# Mutations in a nanobody against an archaeal ArsR regulator

The nanobody covered a mostly helical surface of an ArsR family transcriptional regulator from unclassified Candidatus Bathyarchaeota. A strip of hydrophobic side chains ran along a helix near the target's N terminus, with polar and charged residues at its edges. All structures and changes in binding described here were computed from predicted interfaces, and none was measured.

Target sequence: MNPMNDRLIPITIIETLQRSGALEFDSLYKAVSKFHGELDERLFEDYIMDLEIRGLIRVYNMARGKRRVELVK

Starting nanobody: QVQLVESGGGLVQAGGSLRLSCAASGFNISNYWTAWFRRAPGKEREFVAAITSNGRVTFYTDSVKGRFTISRDHAKNTVSLQMNSLRPEDTAVYYCATPDPDRPSFYWGQGTRVTVSA

Co-folded model of the target and the binder:
């Protein structure tokens, strides 16, 4: 894993949601991992939390422990 | 052929300003995010700033917040980095980067040198 690549994960998340619209969390994780190679799921979760705190995305809890992620308009 | 070319580097005194430009050829730079990285002598490249494809969201490393501004010019197919209140520690070669749509890698420019003298 390239450490410089990790700083690009947040913008990859935003770009993926801009292109695809709202996504289920695991689908977003897989799509972002395509650009960044092997991506630690805990690190991904931390970036999701950061973006949510910044008001850039919303995360909705769904049935069966699933989550949905979307951009804040 | 896809190409990114940085320009606008030079020698400037501390407190001064420079505007870097990243020009794309062979593709539309607005199709993807663009980021600036820098490499100081003897150090690894570090993230500086990034901007989304539509220009609405920006990211900055803490040391440049409030001093640097990343922006897009869709008509010129460029991304710019306005650098104000420059400090000697900003001395580096600055590179722009954008994702390769076909594989998990990035296109990089050749870099533009910025030297900030005390």
């Amino acid at each position: 894993m390239n450490p410089m690549n990790d700083r690009l994960i947040p913008i990859t998340i935003i770009e993926t949601l801009q292109r695809s619209g709202a996504l289920e969390f695991d689908s977003l994780y897989k799509a972002v991992s395509k650009f960044h190679g092997e991506l630690d799921e805990r690190l991904f979760e931390d970036y999701i939390m950061d973006l949510e705190i910044r008001g850039l995305i919303r995360v909705y809890n769904m049935a069966r422990g699933k989550r949905r992620v979307e951009l804040v308009k | 052929q896809v190409q990114l070319v940085e320009s606008g580097g030079g020698l400037v005194q501390a407190g001064g300003s420079l505007r870097l430009s990243c020009a794309a050829s062979g593709f539309n730079i607005s199709n993807y995010w663009t980021a600036w990285f820098r490499r100081a002598p003897g150090k690894e490249r570090e993230f500086v700033a990034a901007i989304t494809s539509n220009g609405r969201v920006t990211f900055y490393t803490d040391s440049v917040k409030g001093r640097f501004t990343i922006s897009r010019d869709h008509a010129k197919n460029t991304v710019s980095l306005q650098m104000n209140s420059l400090r000697p520690e900003d001395t580096a070669v600055y590179y722009c980067a954008t994702p390769d749509p076909d594989r998990p890698s990035f296109y990089w420019g050749q870099g533009t040198r910025v030297t900030v003298s005390a």

Residues were numbered sequentially along each chain, without an antibody numbering scheme. At the start, the nanobody's framework residues Phe37, Arg45, Phe47 and Trp108 covered target Met4, Arg7 and Leu8. Of the three binding loops, CDR1 laid Trp33 across target Leu8, Ile11 and Glu15, and CDR3 set Phe106 against Leu8.

In CDR2, Thr52, Val57 and Phe59 rested on a patch formed by target Pro10, Ile11, Ile14, Leu51, Arg54 and Leu56. Their neighbors Ser53 and Asn54 supplied hydrogen bonds to target Glu15 and Gln18. Each variant was a mutated copy of the working design, the best nanobody up to that point, and was compared with it.

## Proline 101 to leucine and serine 105 to valine

These CDR3 mutations gave a predicted gain and entered the working design. Neither original residue had a steady contact with the target. Leu101 just reached target Arg19, while Val105 still made no lasting contact.

Elsewhere, binder Trp33 and Phe106 picked up target Phe35, and binder Arg45 and Trp108 lost target Met4. Removing the proline may have let the loop settle differently, but neither mutation could be credited alone.

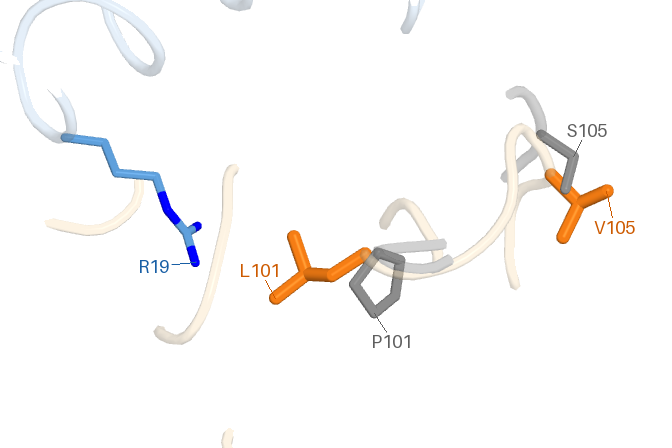
Proline 101 to leucine and serine 105 to valine near target Arg19, with old side chains gray, new ones orange and target residues blue. Here and below, any dashes link polar atoms that lie close in one sampled model; the discussion ignores those that don't recur across predictions.

## Alanine 50 to arginine and proline 104 to methionine

The calculation strongly disfavored this variant. Binder Ala50 had lightly touched target Ile11, and Pro104 had brushed target Phe35. The mutated nanobody could not be placed reliably, so its contacts were unknown. A long, charged arginine plausibly fitted poorly where a methyl group had faced the hydrophobic strip.

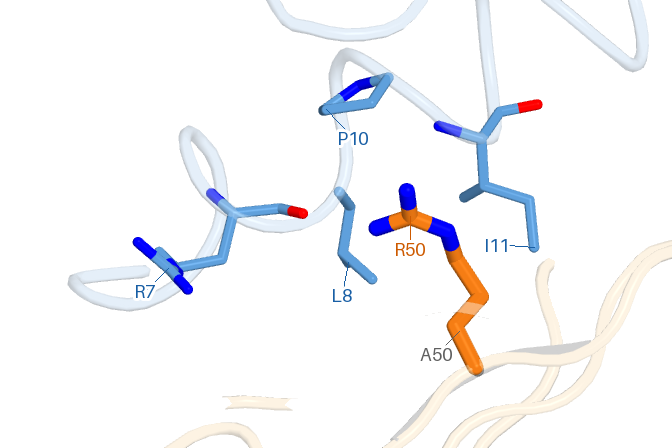
Alanine 50 to arginine, overlaid on the earlier pose, with target Arg7, Leu8, Pro10 and Ile11.

## Tyrosine 32 to proline and threonine 52 to valine

The result was a large predicted loss. Binder Tyr32 had grazed target Glu15, and Thr52 had rested against target Ile11 and Ile14, but the variant had no dependable binding geometry. Valine resembles threonine in shape while lacking its hydroxyl, and proline restricts the backbone. Either mutation could have disturbed its loop.

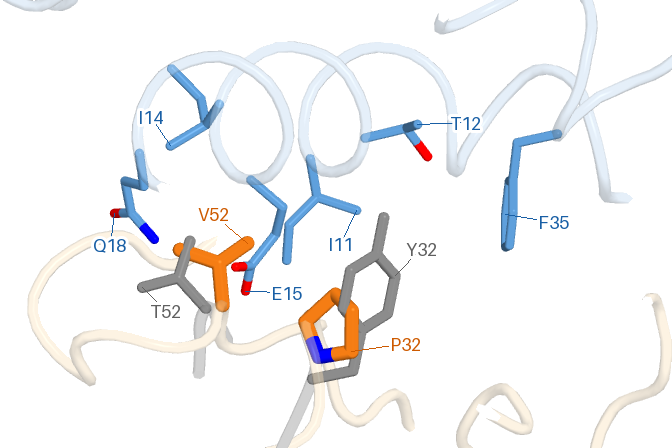
Threonine 52 to valine and tyrosine 32 to proline, overlaid on the earlier pose, near target Ile11, Ile14 and Glu15.

## Tyrosine 32 to serine and serine 53 to tyrosine

This pair was predicted to destabilize the complex substantially. Binder Ser53 had held target Glu15 through backbone and side-chain hydrogen bonds, with Tyr32 only skimming the same glutamate. No trustworthy pose emerged afterward. A bulky ring at position 53 may have prevented the close approach those bonds required.

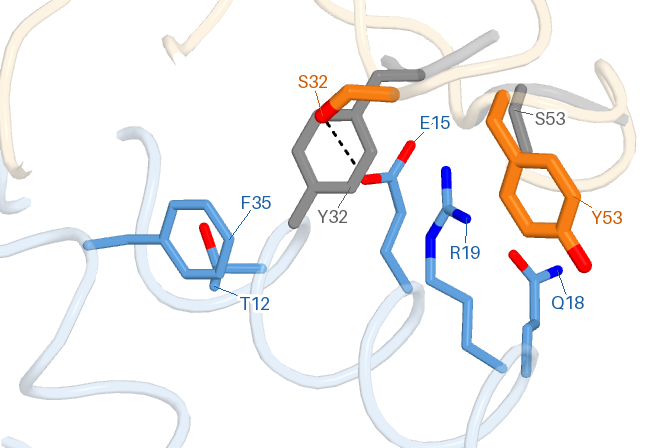
Serine 53 to tyrosine and tyrosine 32 to serine near target Glu15, Gln18 and Arg19.

## Alanine 35 to serine and threonine 52 to lysine

A large predicted loss followed these mutations. Binder Ala35 had made slight contact with target Leu8, and Thr52 had sat on target Ile11 and Ile14. The variant's placement was too uncertain to assign new contacts. Both mutations added polarity opposite hydrophobic residues, and burying a lysine's charge could have been especially costly.

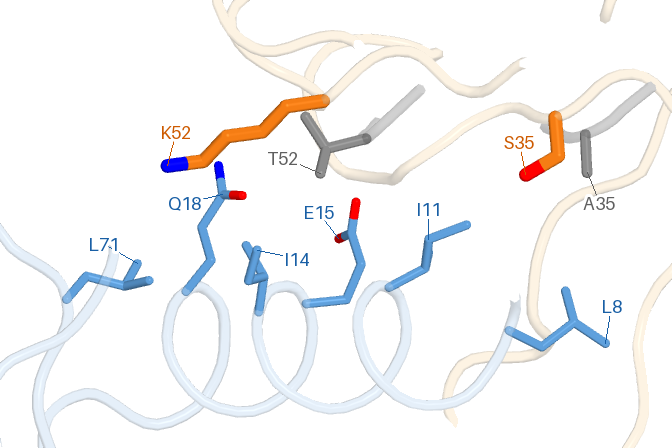
Threonine 52 to lysine and alanine 35 to serine beside target Leu8, Ile11 and Ile14.

## Asparagine 54 to tyrosine and phenylalanine 59 to tryptophan

The variant was heavily disfavored by the calculation. Binder Asn54 had formed a hydrogen bond with target Gln18, and Phe59 had nestled among target Pro10, Ile11, Leu51 and Arg54. The model found no convincing arrangement with the larger rings. Loss of the amide's hydrogen bond and crowding were both possible explanations.

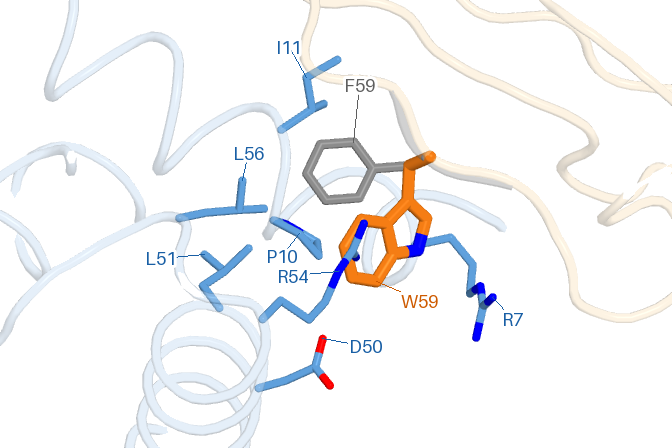
Phenylalanine 59 to tryptophan, overlaid on the earlier pose, among target Pro10, Ile11, Leu51 and Arg54.

## Valine 57 to isoleucine and phenylalanine 59 to tryptophan

This combination produced a predicted loss. Binder Ile57 leaned on target Ile14, whereas valine had met target Leu56. Trp59 kept target Pro10, Leu51 and Arg54 but lost Ile11, suggesting that the larger ring sat less well on the helix.

Binder Asn31 gained a backbone hydrogen bond to target Arg19, while Trp33 and Phe106 both came away from target Phe35. The working design stayed as it was.

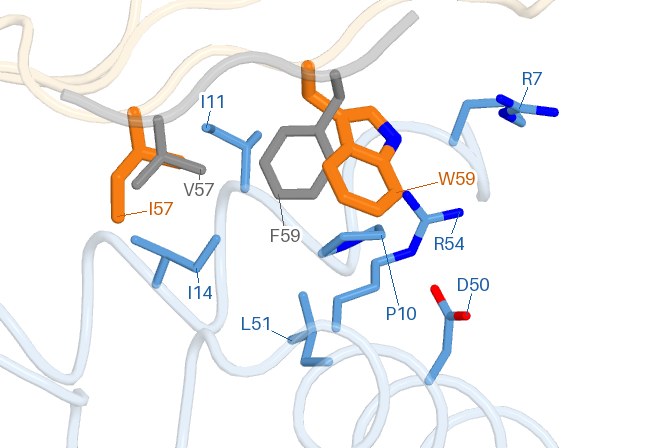
Phenylalanine 59 to tryptophan and valine 57 to isoleucine with target Pro10, Ile11, Ile14, Leu51 and Arg54.

## Tryptophan 33 to tyrosine and phenylalanine 59 to valine

Together these were predicted to destabilize the complex greatly. Binder Tyr33 retained target Ile11 and Glu15 but lacked the tryptophan's reach to Leu8 and Phe35. Val59 held only target Ile11, giving up Pro10, Leu51 and Arg54.

Binder Phe37 also lost target Leu8, and Phe106 lost target Phe35. An added hydrogen bond from binder Ser53 to target Gln18 apparently could not make up for the thinner hydrophobic packing.

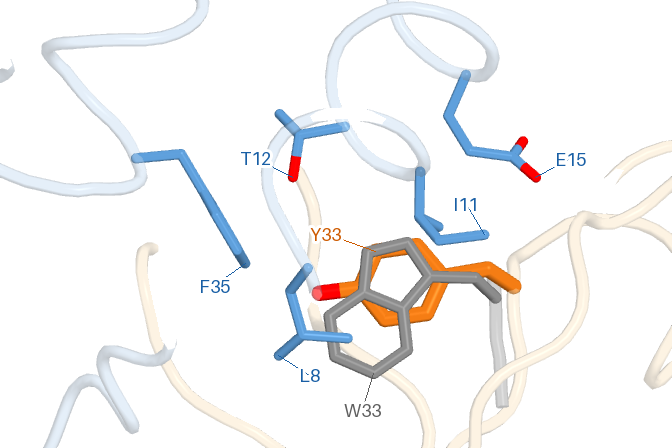
Tryptophan 33 to tyrosine with target Leu8, Ile11, Thr12, Glu15 and Phe35.

## Asparagine 31 to aspartate and tryptophan 33 to isoleucine

The calculation favored this variant, which became the working design. Binder Asn31 had lacked a steady partner, whereas Asp31 made a backbone hydrogen bond to target Arg19. Its negative charge may also have suited the nearby arginine.

Ile33 kept target Ile11 and Glu15 while releasing Leu8 and Phe35, and binder Leu101 now pressed against target Glu15 and Arg19. The smaller residue at 33 may have let CDR3 move closer. Tyrosine had kept the same partners as isoleucine, which pointed to Val59 as a likely contributor to the preceding loss.

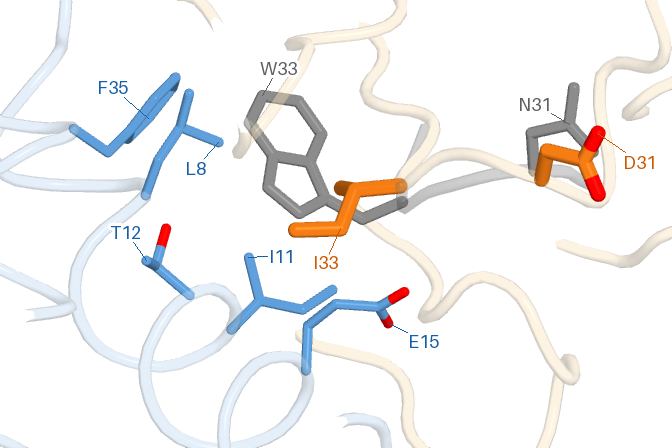
Tryptophan 33 to isoleucine and asparagine 31 to aspartate with target Leu8, Ile11, Glu15 and Phe35.

## Asparagine 54 to threonine and leucine 101 to threonine

The two threonines brought a large predicted loss. Binder Thr54 preserved the hydrogen bond to target Gln18, but Thr101 kept none of the leucine's packing against target Glu15, Arg19 and Phe35. Binder Pro104 instead met target His36 and Gly37. The shorter, more polar residue at 101 seemed the likelier cause, although it was not tested alone.

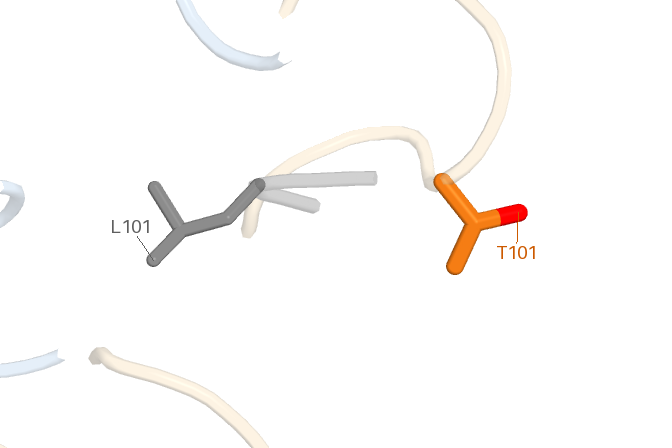
Leucine 101 to threonine, with the earlier binder overlaid on the new pose and no target residue near enough to draw.

## Valine 57 to alanine and phenylalanine 59 to valine

Shortening these side chains was strongly disfavored by the calculation. Binder Ala57 still touched target Ile14, as valine had in the working design. Phe59 had spanned target Pro10, Ile11, Ile14 and Leu51, whereas Val59 reached only Ile11. Valine again appeared too small to cover this hydrophobic patch.

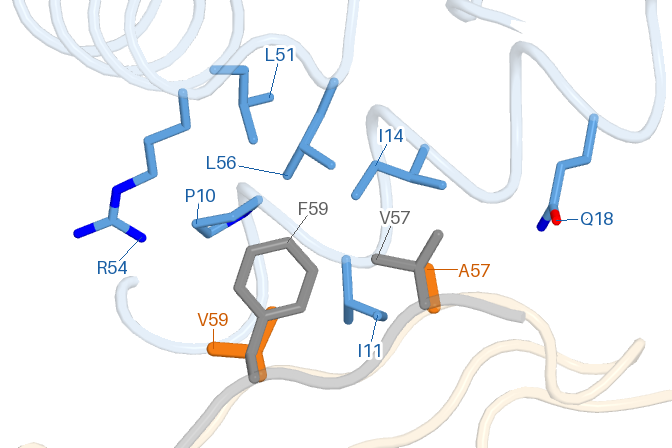
Phenylalanine 59 to valine and valine 57 to alanine against target Pro10, Ile11, Ile14 and Leu51.

## Threonine 52 to leucine and phenylalanine 59 to valine

Here the predicted loss was large. Binder Thr52 and Phe59 had shared target Ile11 and Ile14, with the ring extending to Pro10 and Leu51. The variant could not be positioned with confidence. Earlier Val59 variants had retained a defined pose, so the bulkier leucine at 52 may have added a problem of its own.

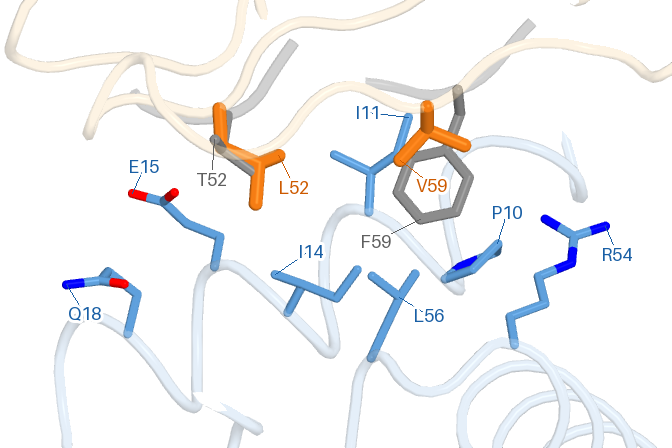
Phenylalanine 59 to valine and threonine 52 to leucine near target Pro10, Ile11 and Ile14.

## Isoleucine 33 to histidine and threonine 52 to leucine

These mutations were predicted to destabilize the complex severely. Binder Ile33 had lain against target Ile11 and Glu15, and Thr52 against target Ile11 and Ile14. The new interface was unresolved, as with every replacement of Thr52. That pattern suggested a tight fit at 52, though a polar histidine beside target Ile11 could also have contributed.

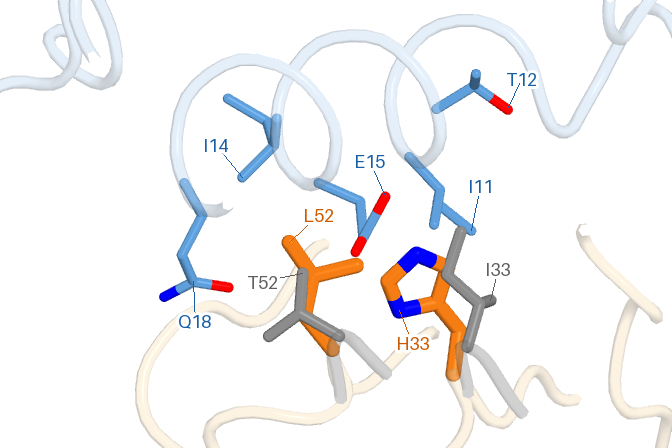
Threonine 52 to leucine and isoleucine 33 to histidine beside target Ile11, Ile14 and Glu15.

## Proline 104 to glycine and phenylalanine 106 to isoleucine

The pair gave a predicted gain and was carried forward. Binder Gly104 brushed target Phe35 much as proline had. Ile106 kept the phenylalanine's contact with Phe35 but lost target Leu8, and binder Leu101 no longer packed against target Arg19. The contacts did not explain the gain, although a more flexible loop might have relieved strain.

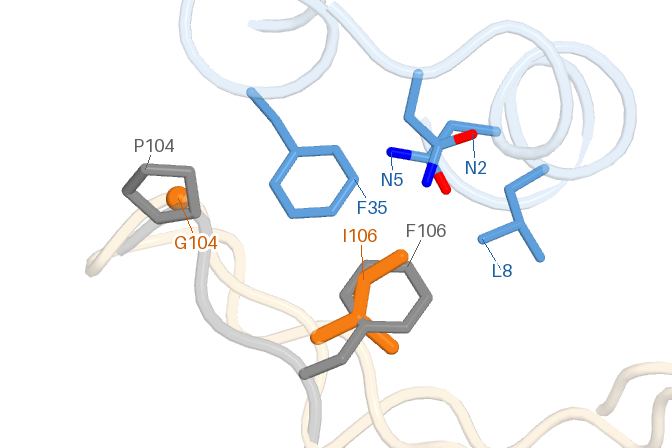
Phenylalanine 106 to isoleucine and proline 104 to glycine with target Asn2, Asn5, Leu8 and Phe35.

## Proline 99 to glycine and isoleucine 106 to threonine

This variant was disfavored by the calculation. Binder Pro99 and Ile106 had both rested on target Phe35. Gly99 only grazed target Met4 and Phe35, and Thr106 made faint contact with target Asn2 and Met4. Removing nonpolar surface from around the target's aromatic ring probably accounted for the loss.

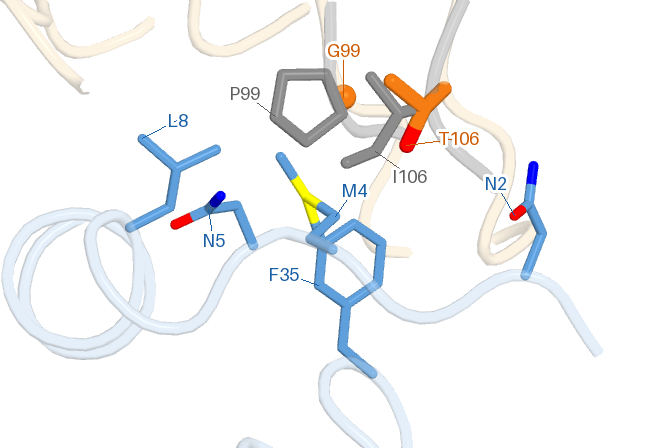
Isoleucine 106 to threonine and proline 99 to glycine near target Asn2, Met4 and Phe35.

## Aspartate 100 to methionine and leucine 101 to tryptophan

The larger side chains led to a predicted loss. Binder Asp100 had lightly touched target Phe35, while Met100 found no steady partner. Trp101 kept the leucine's contacts with target Glu15 and Phe35 but lost Thr12. Binder Pro99 and Ile106 also left Phe35, suggesting that the indole had displaced its neighbors.

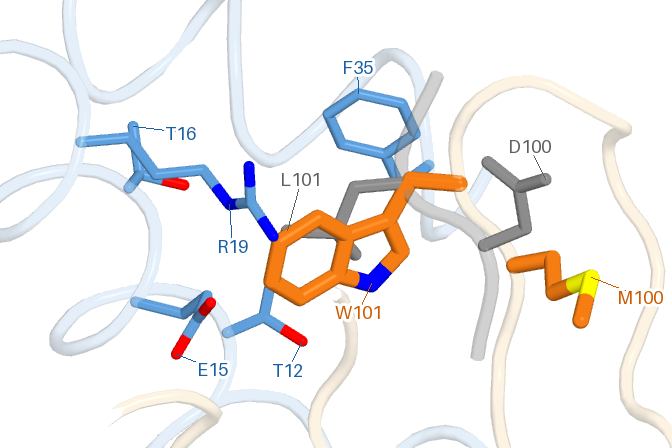
Leucine 101 to tryptophan and aspartate 100 to methionine with target Thr12, Glu15 and Phe35.

## Tyrosine 32 to leucine and alanine 50 to glutamate

The calculation disfavored these mutations by a wide margin. Binder Tyr32 had just reached target Arg19, and Ala50 had sat against target Ile11. The variant yielded no reliable pose. Like arginine earlier, glutamate probably put too much bulk and charge against the hydrophobic strip, although every variant that replaced Tyr32 had also fared poorly.

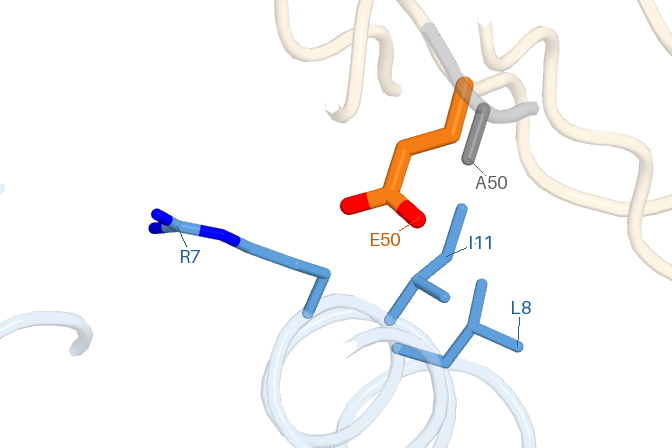
Alanine 50 to glutamate beside target Arg7, Leu8 and Ile11.

## The accumulated mutations

The best design carried Asp31, Ile33, Leu101, Gly104, Val105 and Ile106. It showed a large predicted gain over the starting nanobody, and its interface was modelled with confidence.

Final nanobody: QVQLVESGGGLVQAGGSLRLSCAASGFNISDYITAWFRRAPGKEREFVAAITSNGRVTFYTDSVKGRFTISRDHAKNTVSLQMNSLRPEDTAVYYCATPDLDRGVIYWGQGTRVTVSA

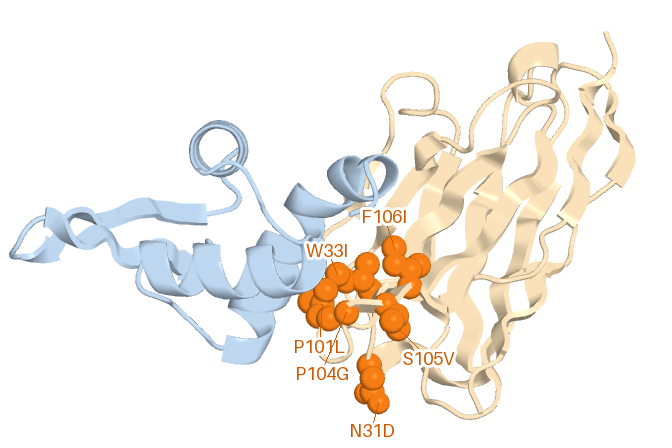
The whole final complex, with the target pale blue, the binder pale orange and side chains that differ from the start as orange spheres.

## What the predictions favored against this target

The predictions favored close nonpolar coverage of the target's N-terminal helix. Binder Ile33, Ala50, Thr52 and Phe59 surrounded target Ile11, and Val57 met target Ile14. The framework's Phe37, Arg45, Phe47 and Trp108, which were never varied, covered target Met4, Arg7 and Leu8. In CDR3, the medium-sized nonpolar residues Pro99, Leu101 and Ile106 gathered around target Phe35.

Along the polar edge, the favored design used short hydrogen-bonding residues: Ser53 for target Glu15, Asn54 for target Gln18, and Asp31 with its backbone bond to target Arg19.

Because mutations came in pairs, preferences at single positions remained inferences. Within that limit, the predictions favored keeping tyrosine at 32, a small uncharged residue at 50, threonine at 52 and phenylalanine at 59. They argued against charge facing the hydrophobic strip, large rings at 53 or 54, a smaller or larger residue at 59, and CDR3 mutations that thinned the packing around target Phe35.